A nanobody against ribosomal protein uS9

An isoleucine on a loop, offering a greasy side chain near a glutamate and a lysine, was the most distinctive residue of this site on small ribosomal subunit protein uS9, from bacterial candidate phyla. The binder was a 113-residue nanobody, and both chains are numbered sequentially as shown. All structures and outcomes were computed rather than measured, so the predicted effects on binding may be mistaken.

Target sequence: MKAVQPVEKPEEKRDYIYAVGRRKSAVARVRLFTEGTGSFTVNKKSVEAYFSTFESQKIAREALEKIEAKGIYDVSAYVKGGGVAGQADAVRLGIARALVKFNEDFRKPMRASGFLTRDPRVKERKKPGLKRARRAPQFSKR

Starting nanobody: DVQLQASGGGSVQAGGSLRLSCVASQNVSFSGNSGWYRQVPGSQRERVALIVLSVIQYAGSVEGRFTISRDNAKNSIYLQMNNLKPEDSAVYYCRAGSDDPYWGQGTQVTVSS

Predicted structure:
């Protein structure tokens, strides 16, 4: 005779969107909860307890702050590898990817902010095609 | 000290409709994020509908029946509630802002069988 399940649990089931962000050797496995209250954890610690510098904490939160969802969506991230700065970047990318998975309309603000690239510093204007095409003006004399 | 003003609540029979309105003062904007929440006594306030930038989401229990909208010119948000059920009875609160949100005072919705 099997015992009946004794507990009437709330039917609330926490759905999440999963995404991975990478930066150098750092990997962030991100769970985004769009029905949340602003909880943000990294390796089961608060983001402030896990990242010791203000800059890394800020970077980790940037994707949510860009869409003004801080205090609205929850994040649970599991990070490994790399250094602290790489891990913060990986978390940001993972959140940005999860947001786009949740709704494609988030892609535009995430891309405009550079949060969907592995190296946001490479956003400097560099159009080799345009300059090379103009550079080959030697052919215009030939 | 300028805040959100919620209105449009009332009593209706099951299957009926109501439209909630929330007007923000000039110091408060719905342009970032905004939403409607509801609460019954003794329970946590629960999210009903949310706008985050241009992205709208609904609680599963109201999807297809409720529609949130925003009118930036009137600095207002609305919640059109159709096919109302007794389970929708609650105090409805509007919300605006990011880290330090403003809340409306609440408007009672009562749905009788």
């Amino acid at each position: 005779m099997k015992a009946v399940q004794p507990v009437e649990k709330p039917e609330e089931k926490r759905d999440y969107i999963y995404a991975v962000g990478r930066r150098k050797s750092a990997v962030a496995r991100v769970r985004l909860f769009t029905e949340g209250t602003g909880s943000f954890t990294v390796n089961k610690k608060s983001v402030e307890a896990y990242f010791s510098t203000f800059e890394s904490q800020k970077i980790a939160r940037e994707a949510l702050e860009k869409i003004e969802a801080k205090g609205i969506y929850d994040v649970s991230a599991y990070v490994k590898g790399g250094g602290v700065a790489g891990q913060a970047d990986a978390v940001r990318l993972g959140i940005a990817r999860a947001l786009v998975k949740f709704n494609e309309d988030f892609r535009k603000p995430m891309r405009a902010s550079g949060f969907l690239t592995r190296d946001p510093r490479v956003k400097e204007r560099k159009k080799p095609g345009l300059k090379r095409a103009r550079r080959a003006p030697q052919f215009s004399k030939r | 000290d300028v805040q959100l003003q919620a209105s449009g609540g009332g009593s209706v029979q099951a299957g009926g409709s109501l439209r909630l309105s929330c007007v923000a003062s000039q110091n408060v904007s719905f342009s970032g994020n905004s939403g409607w929440y509801r609460q019954v006594p003794g329970s946590q306030r629960e999210r009903v509908a949310l706008i985050v930038l241009s992205v709208i989401q609904y609680a599963g229990s109201v999807e297809g029946r409720f529609t949130i909208s925003r009118d930036n010119a009137k600095n207002s948000i609305y919640l059109q509630m159709n096919n109302l059920k007794p389970e929708d009875s609650a105090v409805y609160y509007c919300r605006a802002g990011s880290d330090d949100p403003y809340w409306g005072q609440g408007t009672q919705v009562t749905v009788s069988s």

At the start, the binder's Asn33 and Leu50 lay against that isoleucine, Ile72. In CDR2, Val52, Leu53 and Val55 covered a patch including the target's helical Ile67, Phe106 and Pro109. The binder's Arg47 and Gln57 hydrogen-bonded to the backbone of target Thr34, and Asp99 in CDR3 formed a salt bridge with target Lys70. Each step altered the best design so far, called the parent.

1. Lysine in place of Gly32, glycine in place of Ser98 and glutamate in place of Asp99 outperformed the starting design in silico and were carried forward. Lys32 in CDR1 formed a salt bridge with target Glu68, which glycine had only grazed. Glu99 kept the bridge to target Lys70 and added a hydrogen bond between their backbones, while position 98 stayed peripheral. Either new interaction could have helped.

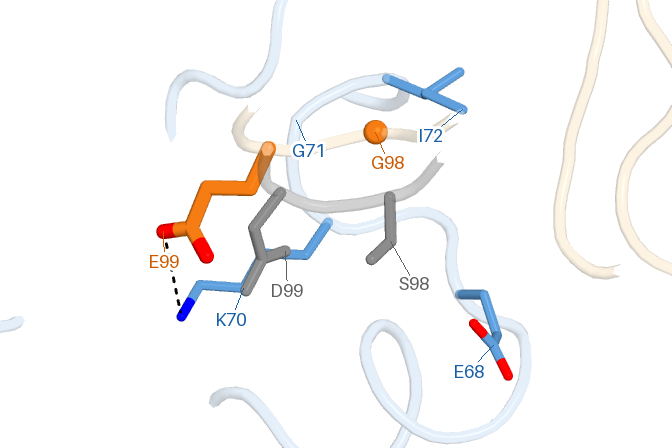
Glutamate in place of Asp99 and glycine in place of Ser98, with old side chains gray, new ones orange and target Glu68, Lys70, Gly71 and Ile72 blue. The close-ups each come from a single predicted structure, whose polar contacts are dashed; the text follows the consensus of the predictions, so the two can differ.

2. With glutamate in place of Leu50 and aspartate in place of both Gly98 and Glu99, the design underperformed the parent by a wide margin. Glu50 hydrogen-bonded to target Tyr73 instead of covering Ile72, and Asp98 met the like-charged target Glu68. The binder shifted, and its Gln57 lost its hydrogen bonds. Lost hydrophobic cover and charge repulsion were both plausible causes.

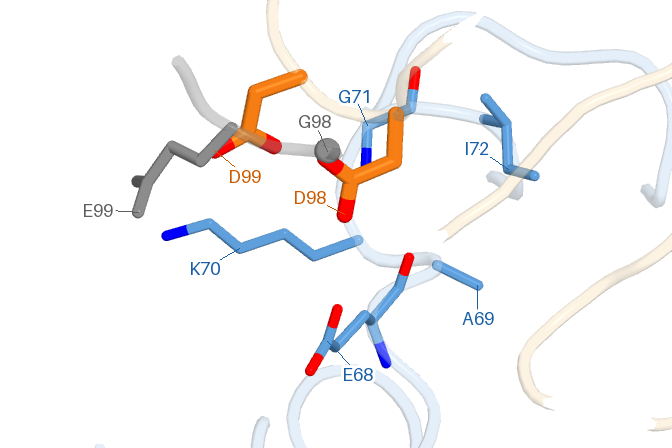
Aspartate in place of Gly98 and Glu99, near target Glu68, Lys70 and Gly71.

3. Alanine in place of Asn33 and threonine in place of Ser54 outperformed the parent in silico, and both were kept. Ala33 gave up a hydrogen bond to the backbone of target Glu68 but stayed against Ile72. Thr54, like serine, only brushed target Asp105. The binder's Val52 gained contact with target Ala69 and Ile72, suggesting that closer packing outweighed the lost bond.

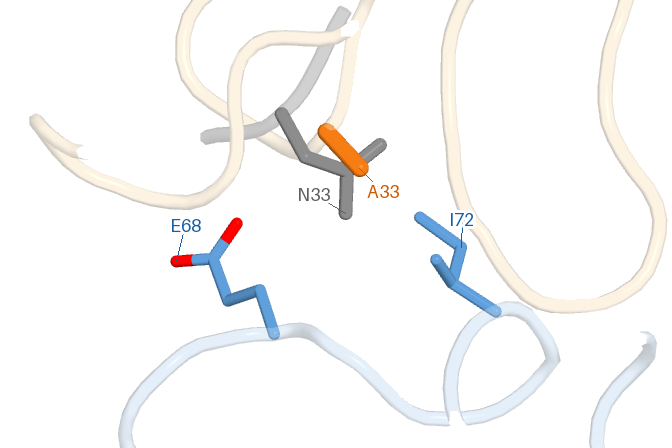
Alanine in place of Asn33, beside target Glu68 and Ile72.

4. Isoleucine in place of Lys32 and aspartate in place of Glu99 roughly matched the parent, which was retained. Ile32 reached target Ile67 as well as Glu68. Asp99 lost the salt bridge to target Lys70 but hydrogen-bonded to its backbone. Elsewhere, binder Thr54 bonded to target Asp105 while packing around Ile72 thinned, so gains and losses may have cancelled.

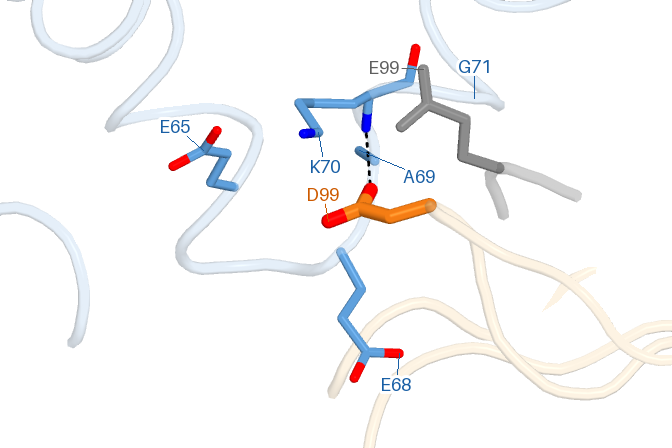
Aspartate in place of Glu99, near target Glu68 and Lys70.

5. Serine in place of both Val52 and Gln57, with arginine in place of Glu99, underperformed severely. The binder could not be placed reliably, leaving only the old contacts as clues. Val52 had nestled among target Ile67, Ala69, Ile72, Tyr73 and Phe106, and Gln57 had bonded to target Thr34 and Tyr73. Small serines probably filled neither role, and arginine could repel target Lys70.

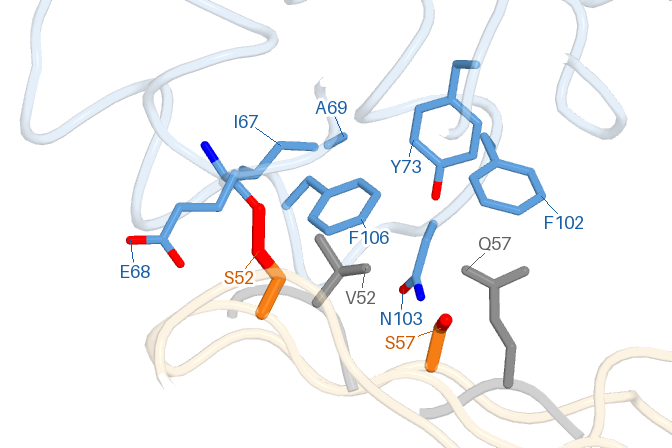
Serine in place of Val52 and Gln57, with target Ile67, Tyr73, Phe102 and Phe106.

6. Next came isoleucine in place of Thr54 and glutamate in place of Gly98, which greatly underperformed in silico. Ile54 made fuller contact with target Asp105, whereas Glu98 hardly reached target Lys70. The binder moved, and its Val52 lost target Ala69. Setting a nonpolar group against a carboxylate may have been costly, though neither change was isolated.

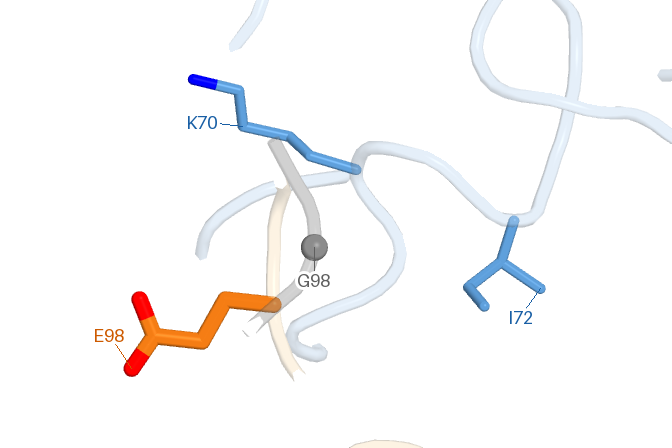
Glutamate in place of Gly98, near target Lys70 and Ile72.

7. Glycine in place of Lys32 and serine in place of Gly98 came out about level with the parent and were not adopted. Gly32 nearly lost touch with target Glu68, while Ser98 hydrogen-bonded to the backbone of target Lys70 and leaned on Ile72. Both changes restored starting residues, suggesting that this pair from step 1 was dispensable here.

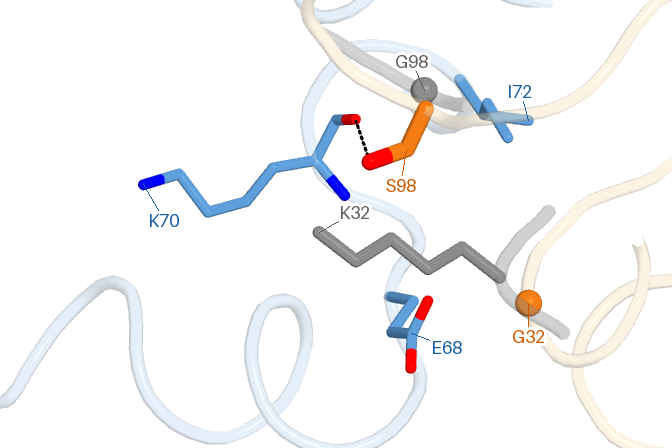
Serine in place of Gly98 and glycine in place of Lys32, with target Glu68, Lys70 and Ile72.

8. A design with tyrosine in place of Thr54 and glutamine in place of Gly98 underperformed heavily. Both positions had been marginal; now Tyr54 bonded to the backbone of target Asp105, and Gln98 pressed against target Glu68. However, binder Leu50 left target Ile72, and binder Glu99 lost its backbone bond to target Lys70. The added bulk perhaps displaced more useful interactions.

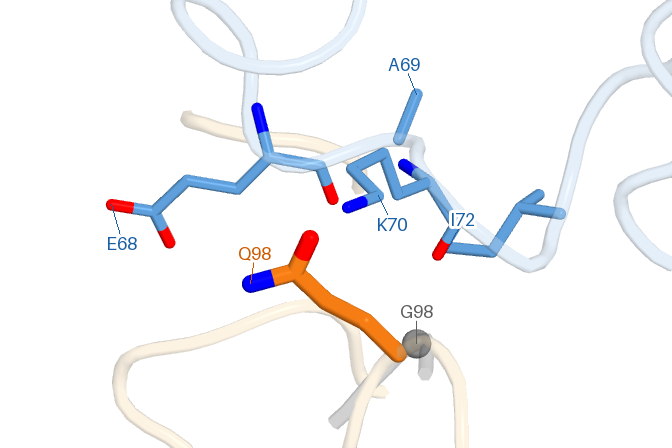
Glutamine in place of Gly98, near target Glu68, Lys70 and Ile72.

9. Tyrosine in place of Val52, histidine in place of Leu53 and lysine in place of Gly98 underperformed drastically in silico. No dependable binding arrangement emerged. The valine and leucine had both contacted target Ile67 and Phe106, a hydrophobic surface that may have suited larger, more polar rings poorly. The lysine's share was unknown.

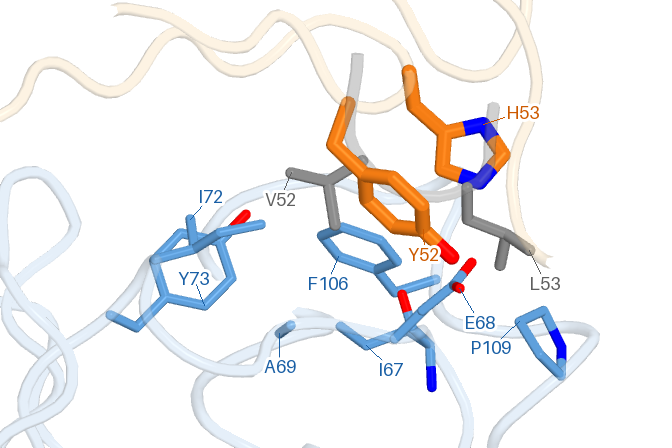
Tyrosine in place of Val52 and histidine in place of Leu53, with target Ile67, Phe106 and Pro109.

10. This step put histidine in place of Tyr58, methionine in place of Arg95 and tyrosine in place of Gly98, and it greatly underperformed. Methionine could not reproduce arginine's hydrogen bond to the backbone of target Gly71. Tyr98 met target Glu68, while binder Val52 lost some packing and binder Glu99 its backbone bond. Position 58 made no lasting contact either way, pointing tentatively to the CDR3 changes.

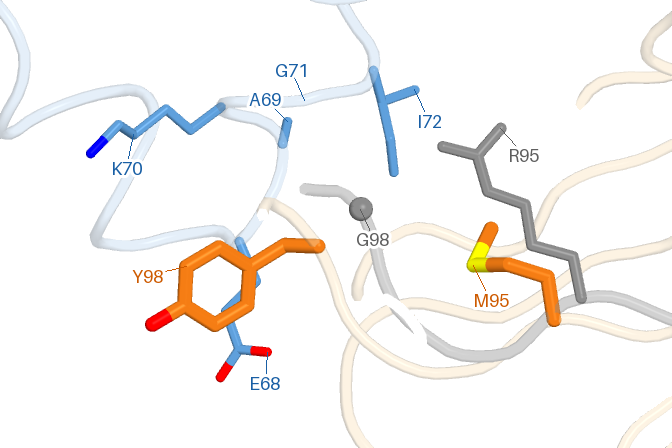
Tyrosine in place of Gly98 and methionine in place of Arg95, near target Glu68, Gly71 and Ile72.

11. Valine in place of Ile56, tyrosine in place of Arg95 and serine in place of Gly98 underperformed the parent. The bond to target Gly71 disappeared again and the binder shifted, drawing its Ala33 and Val52 off target Ile72, although Ser98 now rested there. Position 56 had no stable contact and serine had been tolerated in step 7, making the loss of Arg95 the likeliest cause.

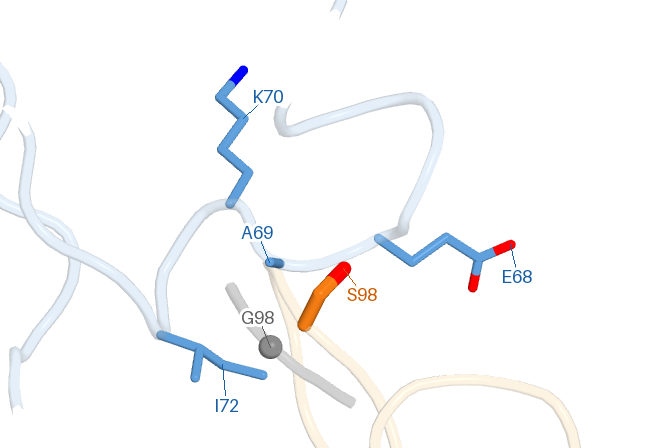
Serine in place of Gly98, beside target Lys70 and Ile72.

12. Together, threonine in place of Ser29, alanine in place of Ser34 and isoleucine in place of Leu50 outperformed in silico, giving a new parent. Ile50 covered target Ile72 as leucine had, and positions 29 and 34 stayed off the interface. Binder Gln57 gained a hydrogen bond to target Thr34, while some CDR2 packing against target Ile67 and Pro109 lapsed. These contacts did not clearly explain the gain.

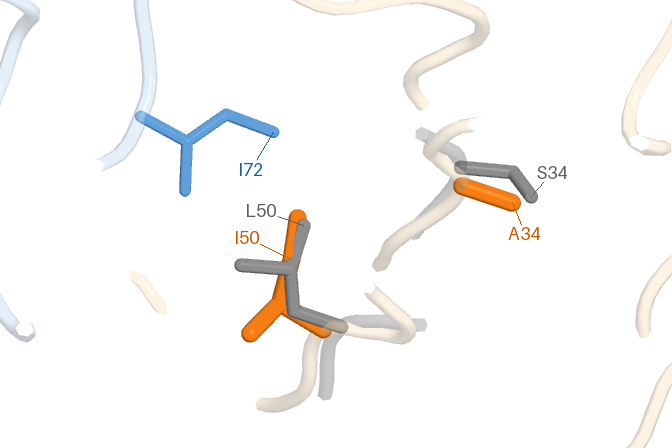
Isoleucine in place of Leu50 and alanine in place of Ser34, with target Ile72.

13. Tyrosine in place of Lys32, phenylalanine in place of Val52 and arginine in place of Thr54 underperformed by a large margin. The modelled complex was too uncertain to interpret. Valine had fitted among target Ala69, Ile72, Tyr73 and Phe106, where even a nonpolar ring may have been too large, although the other changes could have contributed.

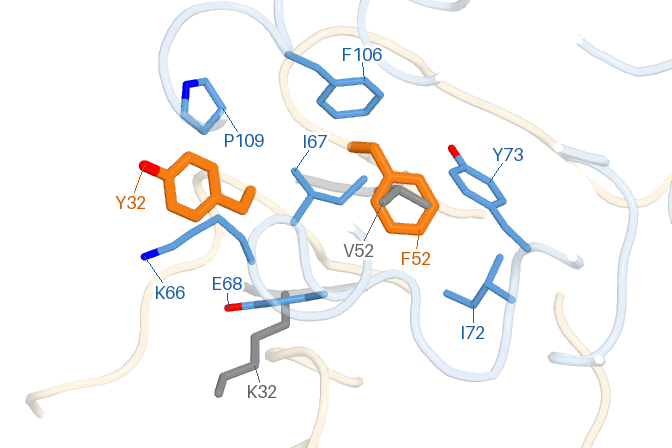
Phenylalanine in place of Val52 and tyrosine in place of Lys32, with target Glu68, Ile72, Tyr73 and Phe106.

14. With tryptophan in place of both Val52 and Val55, the design underperformed severely in silico. Trp52 kept much of valine's packing and bonded to the backbone of target Ile67, but Trp55 traded target Phe102 and Asn103 for Ile67 and Pro109. The binder shifted, and its Leu53 lost target Phe106. The rings apparently fitted only by rearranging the interface.

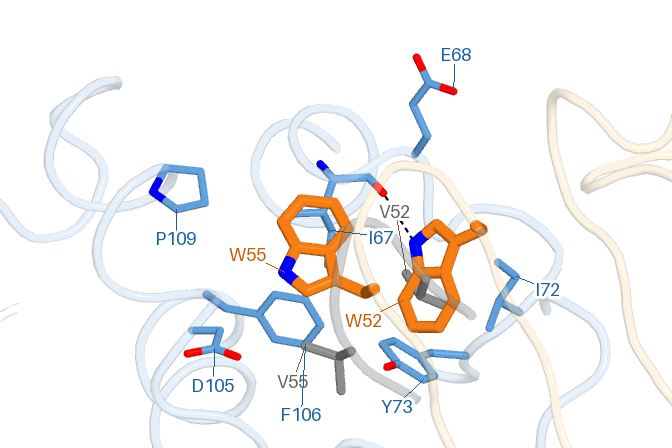
Tryptophan in place of Val52 and Val55, near target Ile67, Phe106 and Pro109.

15. Isoleucine in place of Lys32 and glutamate in place of Gly98 underperformed the parent. Ile32 stayed against target Glu68. Unlike glycine, Glu98 hydrogen-bonded to the backbone of target Ala69 and Lys70, but it also lay against Glu68. Removing a positive charge and adding a negative one beside that acid may have outweighed the new bonds.

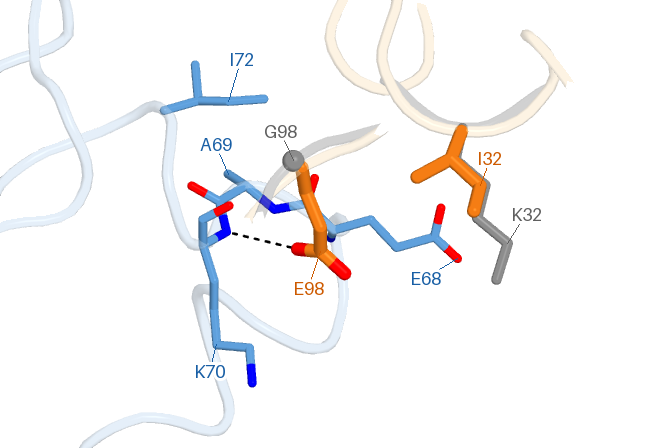
Glutamate in place of Gly98 and isoleucine in place of Lys32, near target Glu68, Ala69 and Lys70.

16. Leucine in place of Val52, valine in place of Leu53 and glycine in place of Arg95 greatly underperformed in silico. Leu52 lost target Ala69 and Ile72, Val53 lost target Phe106, and Gly95 had no side chain to reach target Gly71. Binder Arg47 also let go of target Thr34 and Glu35. Hydrophobic shape may have mattered, but its effect could not be separated from the missing arginine.

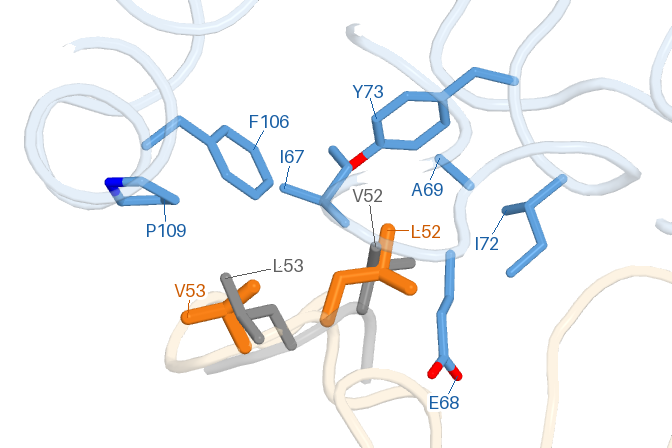
Leucine in place of Val52 and valine in place of Leu53, with target Ile67, Ala69, Ile72 and Phe106.

The best design came from step 12 and far outperformed the start in silico. It carried Thr29, Lys32, Ala33, Ala34, Ile50, Thr54, Gly98 and Glu99, and its interface was predicted with confidence.

Final nanobody: DVQLQASGGGSVQAGGSLRLSCVASQNVTFSKAAGWYRQVPGSQRERVAIIVLTVIQYAGSVEGRFTISRDNAKNSIYLQMNNLKPEDSAVYYCRAGGEDPYWGQGTQVTVSS

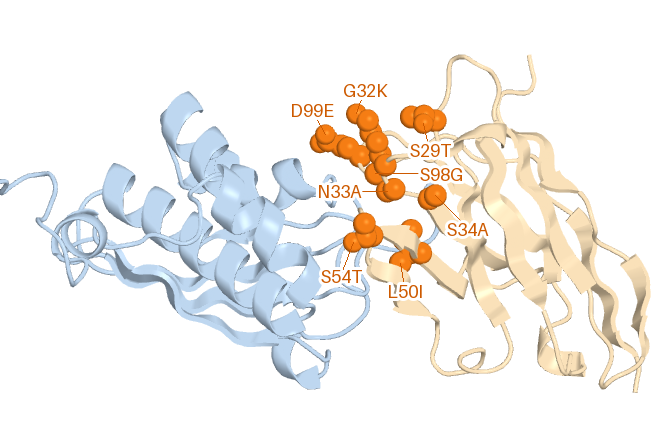
The final complex, with the target pale blue, the binder pale orange and side chains that differ from the start as orange spheres.

Against this target, the predictions favored compact aliphatic side chains at the center: binder Ala33 and Ile50 against target Ile72, and binder Val52, Leu53 and Val55 around target Phe106. They also favored polar anchors, with binder Arg47 and Gln57 bonding to target Thr34, binder Arg95 to the backbone of target Gly71, and an acid at binder position 99 facing target Lys70. Binder position 32 appeared tolerant, while 98 did best as glycine or serine.

Because changes always came in groups, the cautions remained inferences. The predictions disfavored replacing the binder's Val52, removing its Arg95, putting an acid at 50, adding rings at 53 or 55, and placing anything larger than serine at 98 or threonine at 54. They favored preserving the snug hydrophobic fit over adding hydrogen bonds at its expense.